User: The target is an ArsR family transcriptional regulator from Chloroflexota.

Target sequence: MSTREAQAIALKAKLYRGFADPSRLSILEALREGALTVSTIVEKTGLSRTNVSNHLRCLSDCDLVTSESQGRYTLYQLSHPKIAALFTLTEEILRDIARGIYECTNYTGEHPSFEEKSSANEQ

Starting minibinder: GPKKMSVEEFKKHYPELPEEITKMMKEGTPMKEIIDAQAKYLAKEALAGKLELNDFWDQLMFLDNYNPGSEVIKEAQELAERKEKEENQ

All structures and outcomes here are computed predictions, not laboratory measurements.

The first round is H13R+F62Q+N65Q. Binder H13 contacts target G71, F62 rests against target S69, R72 and Y73, and N65 hydrogen-bonds to target T74. True or false: the variant and the starting design bind about equally?

Advisor: False; the variant is predicted to bind better and becomes the incumbent. R13 hydrogen-bonds to target S69 and lies against G71 and R72. Q62 bonds to the target backbone at G71 and Y73, and Q65 to target S67 and T74. The added hydrogen bonding probably helps, though no single substitution can take the credit.

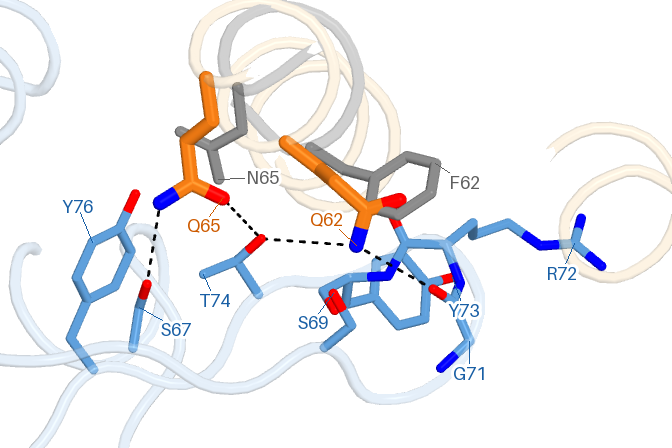
F62Q+N65Q beside target S67, S69 and G71 to T74, with old side chains gray, new ones orange and target residues blue. The close-ups each come from a single predicted structure, whose polar contacts are dashed; a bond that most other predictions lack is treated as absent in the text.

User: Binder N54 contacts target S39 and R49, D55 hydrogen-bonds to target Y73, and D64 forms a salt bridge with target R57. How would you characterise the impact of N54T+D55E+D64E on the bound state?

Advisor: The modelled bound state is greatly destabilised, so the incumbent stays. No reliable placement emerges. Since the charges are preserved, side-chain length and shape may matter at one or more of these positions.

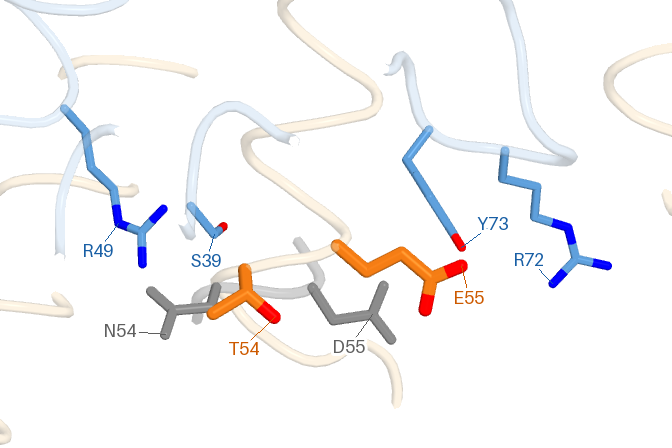
N54T+D55E with target S39, R49, R72 and Y73.

User: Binder E84 forms a salt bridge with target R49. How would E84F change the interaction?

Advisor: It is predicted to weaken it, and E84 is kept. F84 makes no lasting target contact, so the likely cost is leaving the arginine without this polar partner.

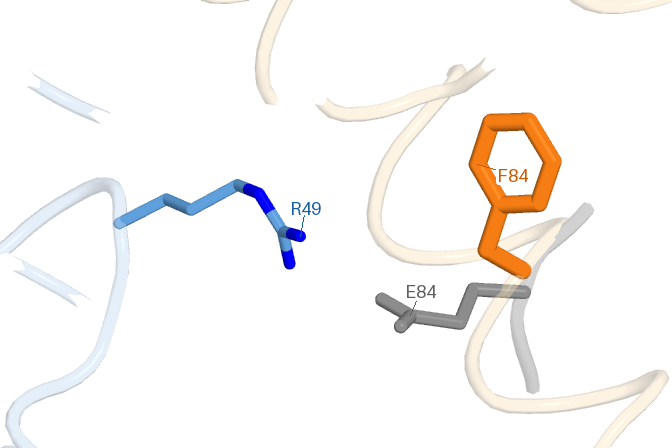
E84F with target R49.

User: Next is R13Y+D58L. Binder R13 contacts target S69, G71 and R72, while D58 touches target Y73 and hydrogen-bonds to the backbone and side chain of S39. True or false: variant and incumbent bind about equally?

Advisor: False; predicted binding is far worse, with no dependable pose, and both are discarded. Leucine's side chain cannot accept hydrogen bonds from target S39, a plausible cause, but losing the binder's arginine may also contribute.

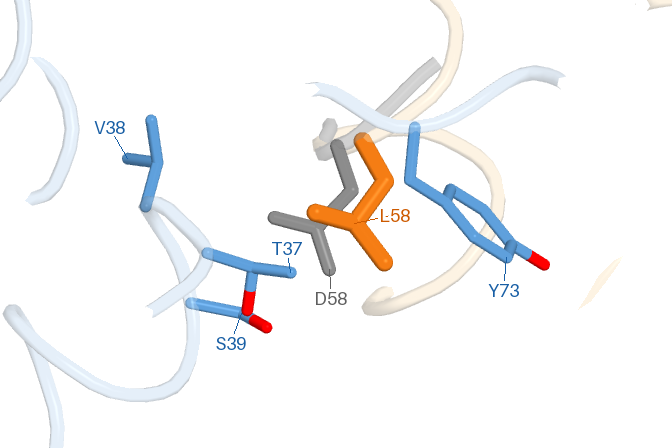
D58L laid onto the earlier design's pose, with target T37, V38, S39 and Y73.

User: In a binder loop, Y14 leans on target R72 and P15 grazes it. What does Y14V+P15A do to the bound state?

Advisor: It is strongly destabilised in the prediction, and the incumbent stands. The binder's position becomes uncertain. Valine may be too short to reach the arginine, or removing proline may loosen the loop.

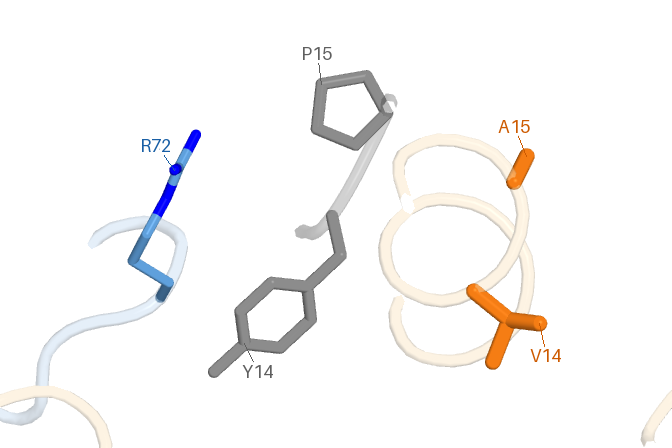
Y14V+P15A laid onto the earlier design's pose, with target R72.

User: Q59, in binder helix 4, sits against target R72 and Y73. How would Q59Y change the interaction?

Advisor: It is expected to weaken it greatly, so Q59 stays. There is no trustworthy pose to inspect, but a rigid ring may fit poorly where the flexible amide side chain lies.

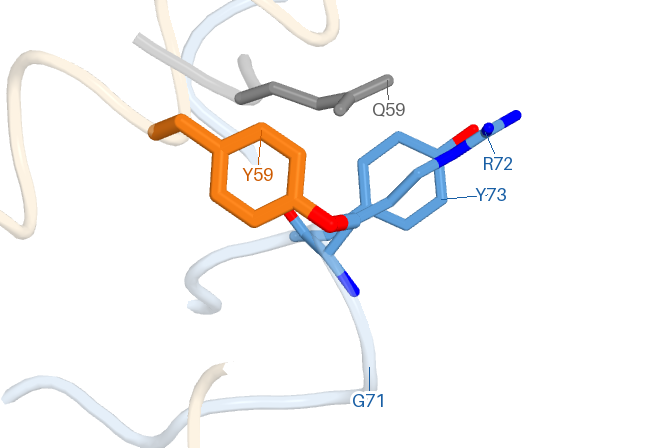
Q59Y with target G71, R72 and Y73.

User: E81, in binder helix 5, hydrogen-bonds to target T50. True or false: the E81D variant and the incumbent bind about equally?

Advisor: True, about equally in the prediction, and E81 is retained. The shorter D81 only brushes target T50, suggesting that this hydrogen bond contributes little.

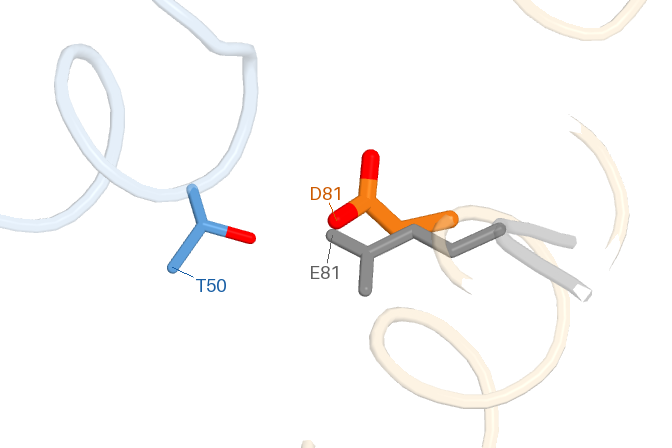
E81D with target T50.

User: Binder Q62 bonds to the target backbone at G71 and Y73 and lies against R72 and Y73. How does Q62Y affect the bound state?

Advisor: The computed bound state is severely destabilised, with no convincing pose, so Q62 remains. Losing the amide's bonds probably hurts. The starting design accommodates phenylalanine here, so tyrosine's extra hydroxyl may be more troublesome than its ring.

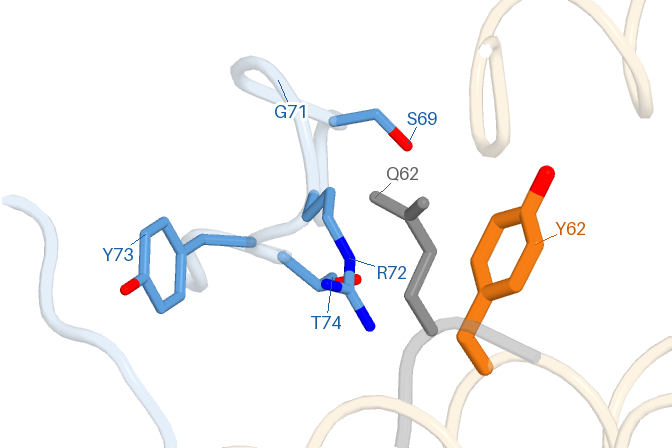
Q62Y with target S69 and G71 to T74.

User: Q77, in binder helix 5, has no consistent target contact. How would Q77F change the interaction?

Advisor: It is predicted to strengthen it, making this the new incumbent. F77 only skims target R57. Aromatic rings can associate favorably with arginine, but so faint a contact does not fully explain the gain.

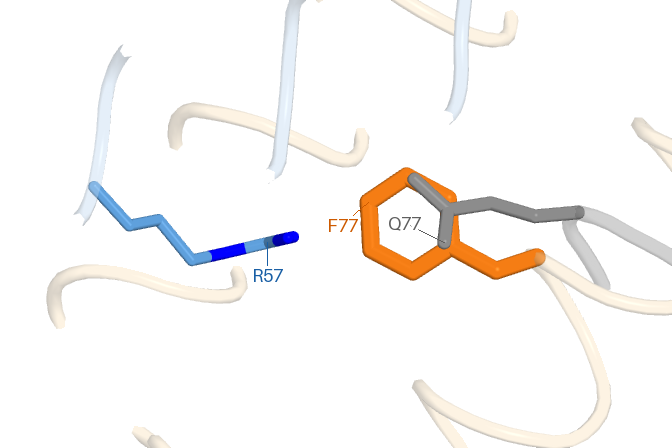
Q77F with target R57.

User: E84Q changes the binder glutamate that pairs with target R49. True or false: variant and incumbent bind about equally?

Advisor: True; predicted binding is similar, and the incumbent keeps E84. Q84 hydrogen-bonds to target R49, and elsewhere binder R13 gains contact with target R72. Taken with E84F, this suggests that position 84 needs a polar group, with charge optional.

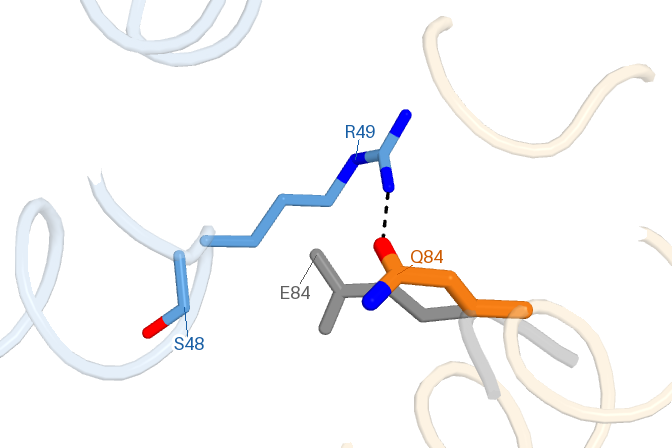
E84Q with target S48 and R49.

User: Binder Y14 rests on target R72, while Y66 and F77 lightly touch target S69 and R57, respectively. How would you characterise the bound state after Y14W+Y66P+F77H?

Advisor: It is modelled as greatly destabilised, and none of these is kept. No clear binding arrangement appears. Proline could distort the binder's helix 4, although either ring replacement could also be responsible.

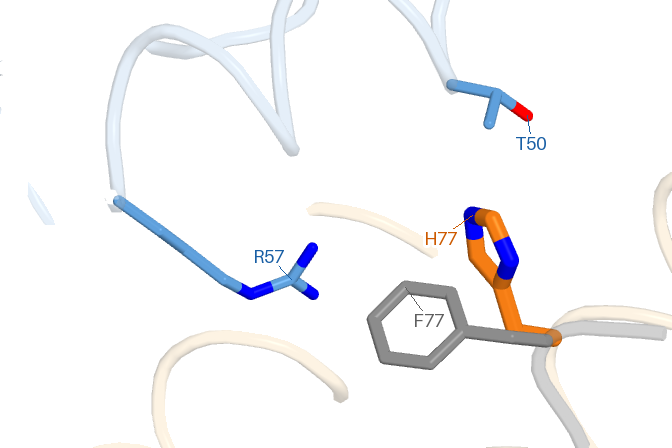
F77H laid onto the earlier design's pose, with target T50 and R57.

User: Binder Q62 now bonds to target T74 as well as the G71 and Y73 backbone, and binder F77 grazes target R57. How would Q62R+F77R change the interaction?

Advisor: It would weaken it sharply, according to the prediction, so the incumbent holds. The pose is unresolved. The new arginines could be repelled by target R72 and R57, and the glutamine's bonds may be lost.

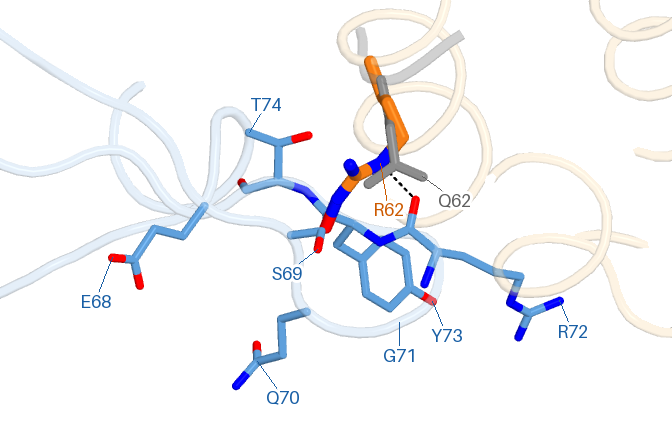
Q62R with target E68 to T74.

User: Binder Q65 hydrogen-bonds to target S67 and T74. True or false: the Q65M variant binds about as well as the incumbent?

Advisor: False; it is predicted to bind worse and is dropped. M65 still lies against target T74 but makes neither hydrogen bond, suggesting that these hydroxyl-bearing residues prefer a polar partner.

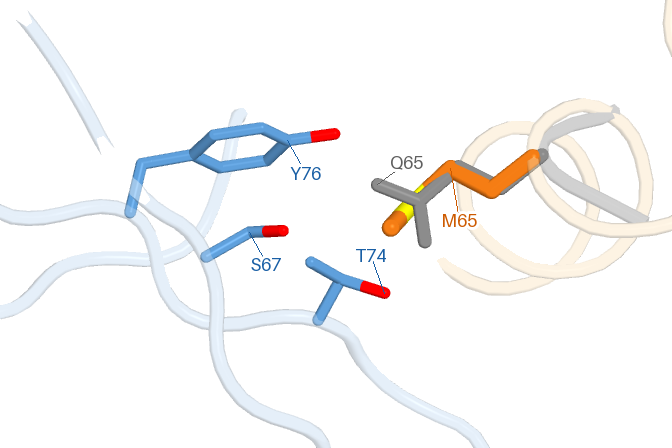
Q65M with target S67, T74 and Y76.

User: Along binder helix 4, L53 touches target R49, W57 covers target R49 and T50 and hydrogen-bonds to S53, and M61 meets target V38 and S53. What is the impact of L53G+W57L+M61L on the bound state?

Advisor: It is heavily destabilised in the model, with no credible placement, and the incumbent stays. Glycine and leucine offer less packing surface at 53 and 57, leucine lacks tryptophan's ring NH, and glycine can loosen a helix. These possible costs cannot be separated from that of M61L.

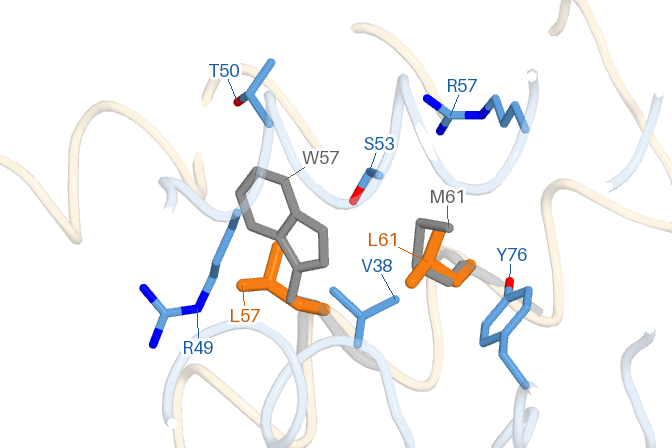
W57L+M61L laid onto the earlier design's pose, with target V38, R49, T50 and S53.

User: Binder P15 brushes target R72, and binder L53 rests against target R49. How would P15L+L53R change the interaction?

Advisor: It is predicted to weaken it greatly, so neither is adopted. L15 has no persistent target contact, and R53 puts a positive charge near target R49. Repulsion is a likely contributor, though the loop change may matter too.

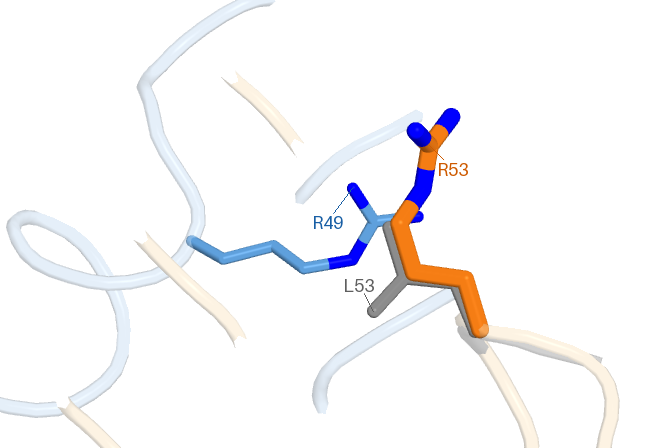
L53R with target R49.

User: Binder D55 touches and hydrogen-bonds to target Y73. True or false: the D55F variant and the incumbent bind about equally?

Advisor: False; computed binding is far worse, and D55 stays. The variant has no well-defined pose. Phenylalanine cannot supply the hydrogen bond and may be too large for this spot.

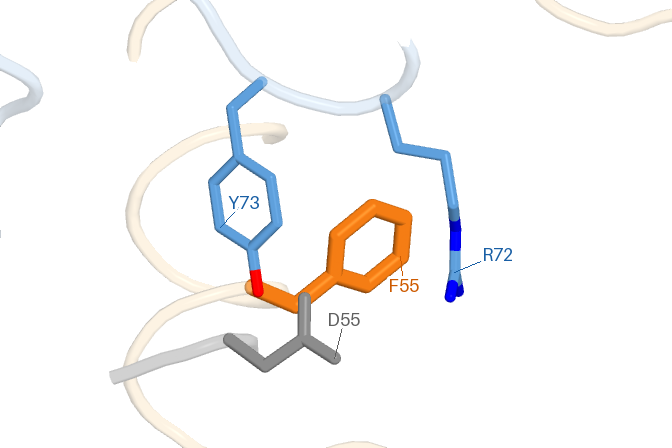
D55F with target R72 and Y73.

User: M25 and K32, in binder helices 2 and 3, make no regular contact with the target. How does M25A+K32E affect the bound state?

Advisor: The predicted bound state is stabilised, and this variant becomes the incumbent. Neither new residue consistently meets the target. Binder R13 gains contact with target R72, while binder Q62 loses its bond to target T74. These shifts do not explain the improvement, which may be indirect.

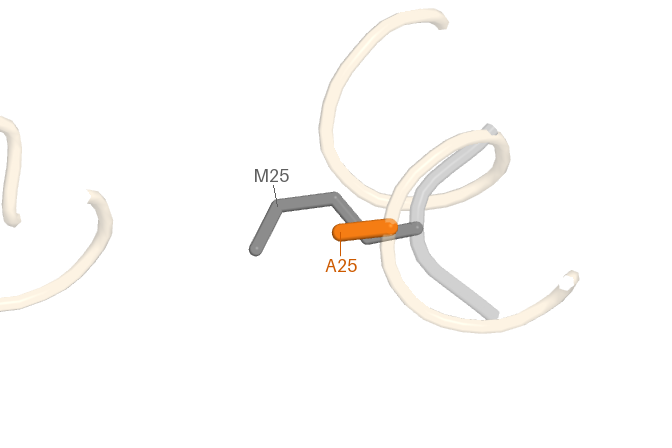
M25A, with no target residue close enough to be drawn.

User: Binder Q59 lies against target R72 and Y73. How would Q59D change the interaction?

Advisor: It is expected to weaken it severely, leaving the pose uncertain, and is rejected. A negative charge might seem suited to the arginine, but aspartate may lack the reach to reproduce glutamine's fit.

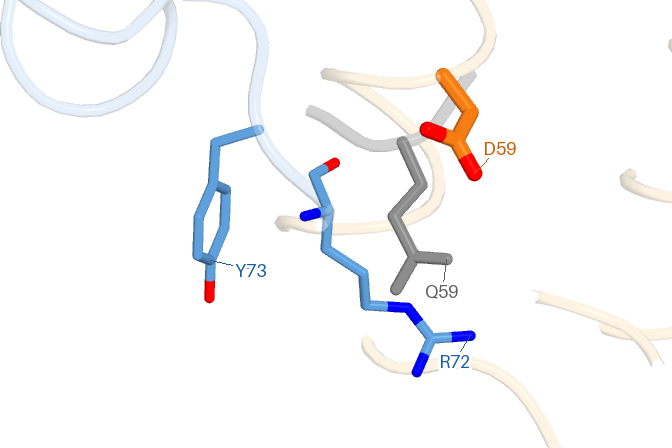
Q59D with target R72 and Y73.

User: Q59L replaces that same glutamine beside target R72 and Y73. True or false: variant and incumbent bind about equally?

Advisor: False; the variant is predicted to bind far worse and cannot be placed reliably, so Q59 stays. With tyrosine, aspartate and leucine all faring badly, the position probably depends on glutamine's combination of length, flexibility and neutral polarity.

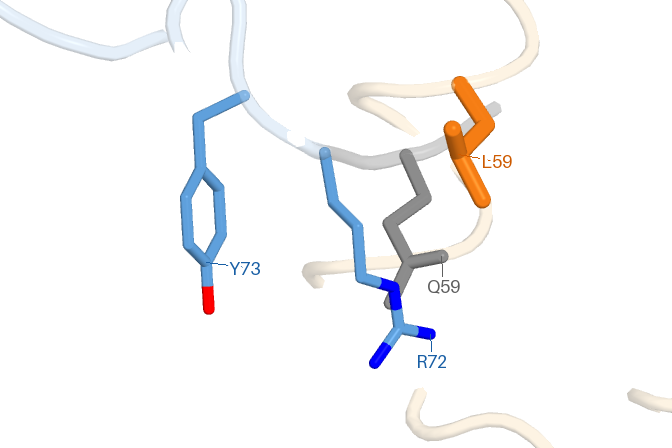
Q59L with target R72 and Y73.

User: Which design is best overall?

Advisor: The one carrying H13R+M25A+K32E+F62Q+N65Q+Q77F, which is predicted to bind far better than the start and has a confidently modelled interface.

Its sequence: GPKKMSVEEFKKRYPELPEEITKMAKEGTPMEEIIDAQAKYLAKEALAGKLELNDFWDQLMQLDQYNPGSEVIKEAFELAERKEKEENQ

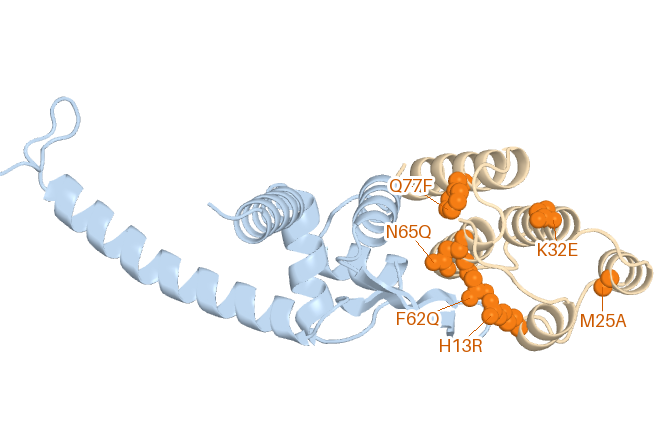
The whole final complex, with the target pale blue, the binder pale orange and side chains that differ from the start as orange spheres.

User: What does this target want from a binder?

Advisor: The predictions favor an interface carried by binder helix 4, with closely fitting polar side chains facing target S67 to T74: aspartate at 55 and glutamine at 59, 62 and 65. In helix 5, they favor phenylalanine at 77 and glutamate or glutamine at 84 to meet target R49, while 81 accepts either acidic residue.

Other preferences rest on contacts and combined substitutions, so they are less certain. Binder N54 and D58 hydrogen-bond to target S39, and binder D64 pairs with target R57. Binder L53, W57 and M61 supply hydrophobic bulk over target V38, R49, T50 and S53, while binder R13 and Y14 lie against target R72.

The predictions disfavor replacing the polar side chains at 55, 59, 65 and 84 with hydrophobic ones, or putting tyrosine at 62 or aspartate at 59. More tentatively, they argue against added positive charge near target R49 or R57, and against glycine or proline in helix 4.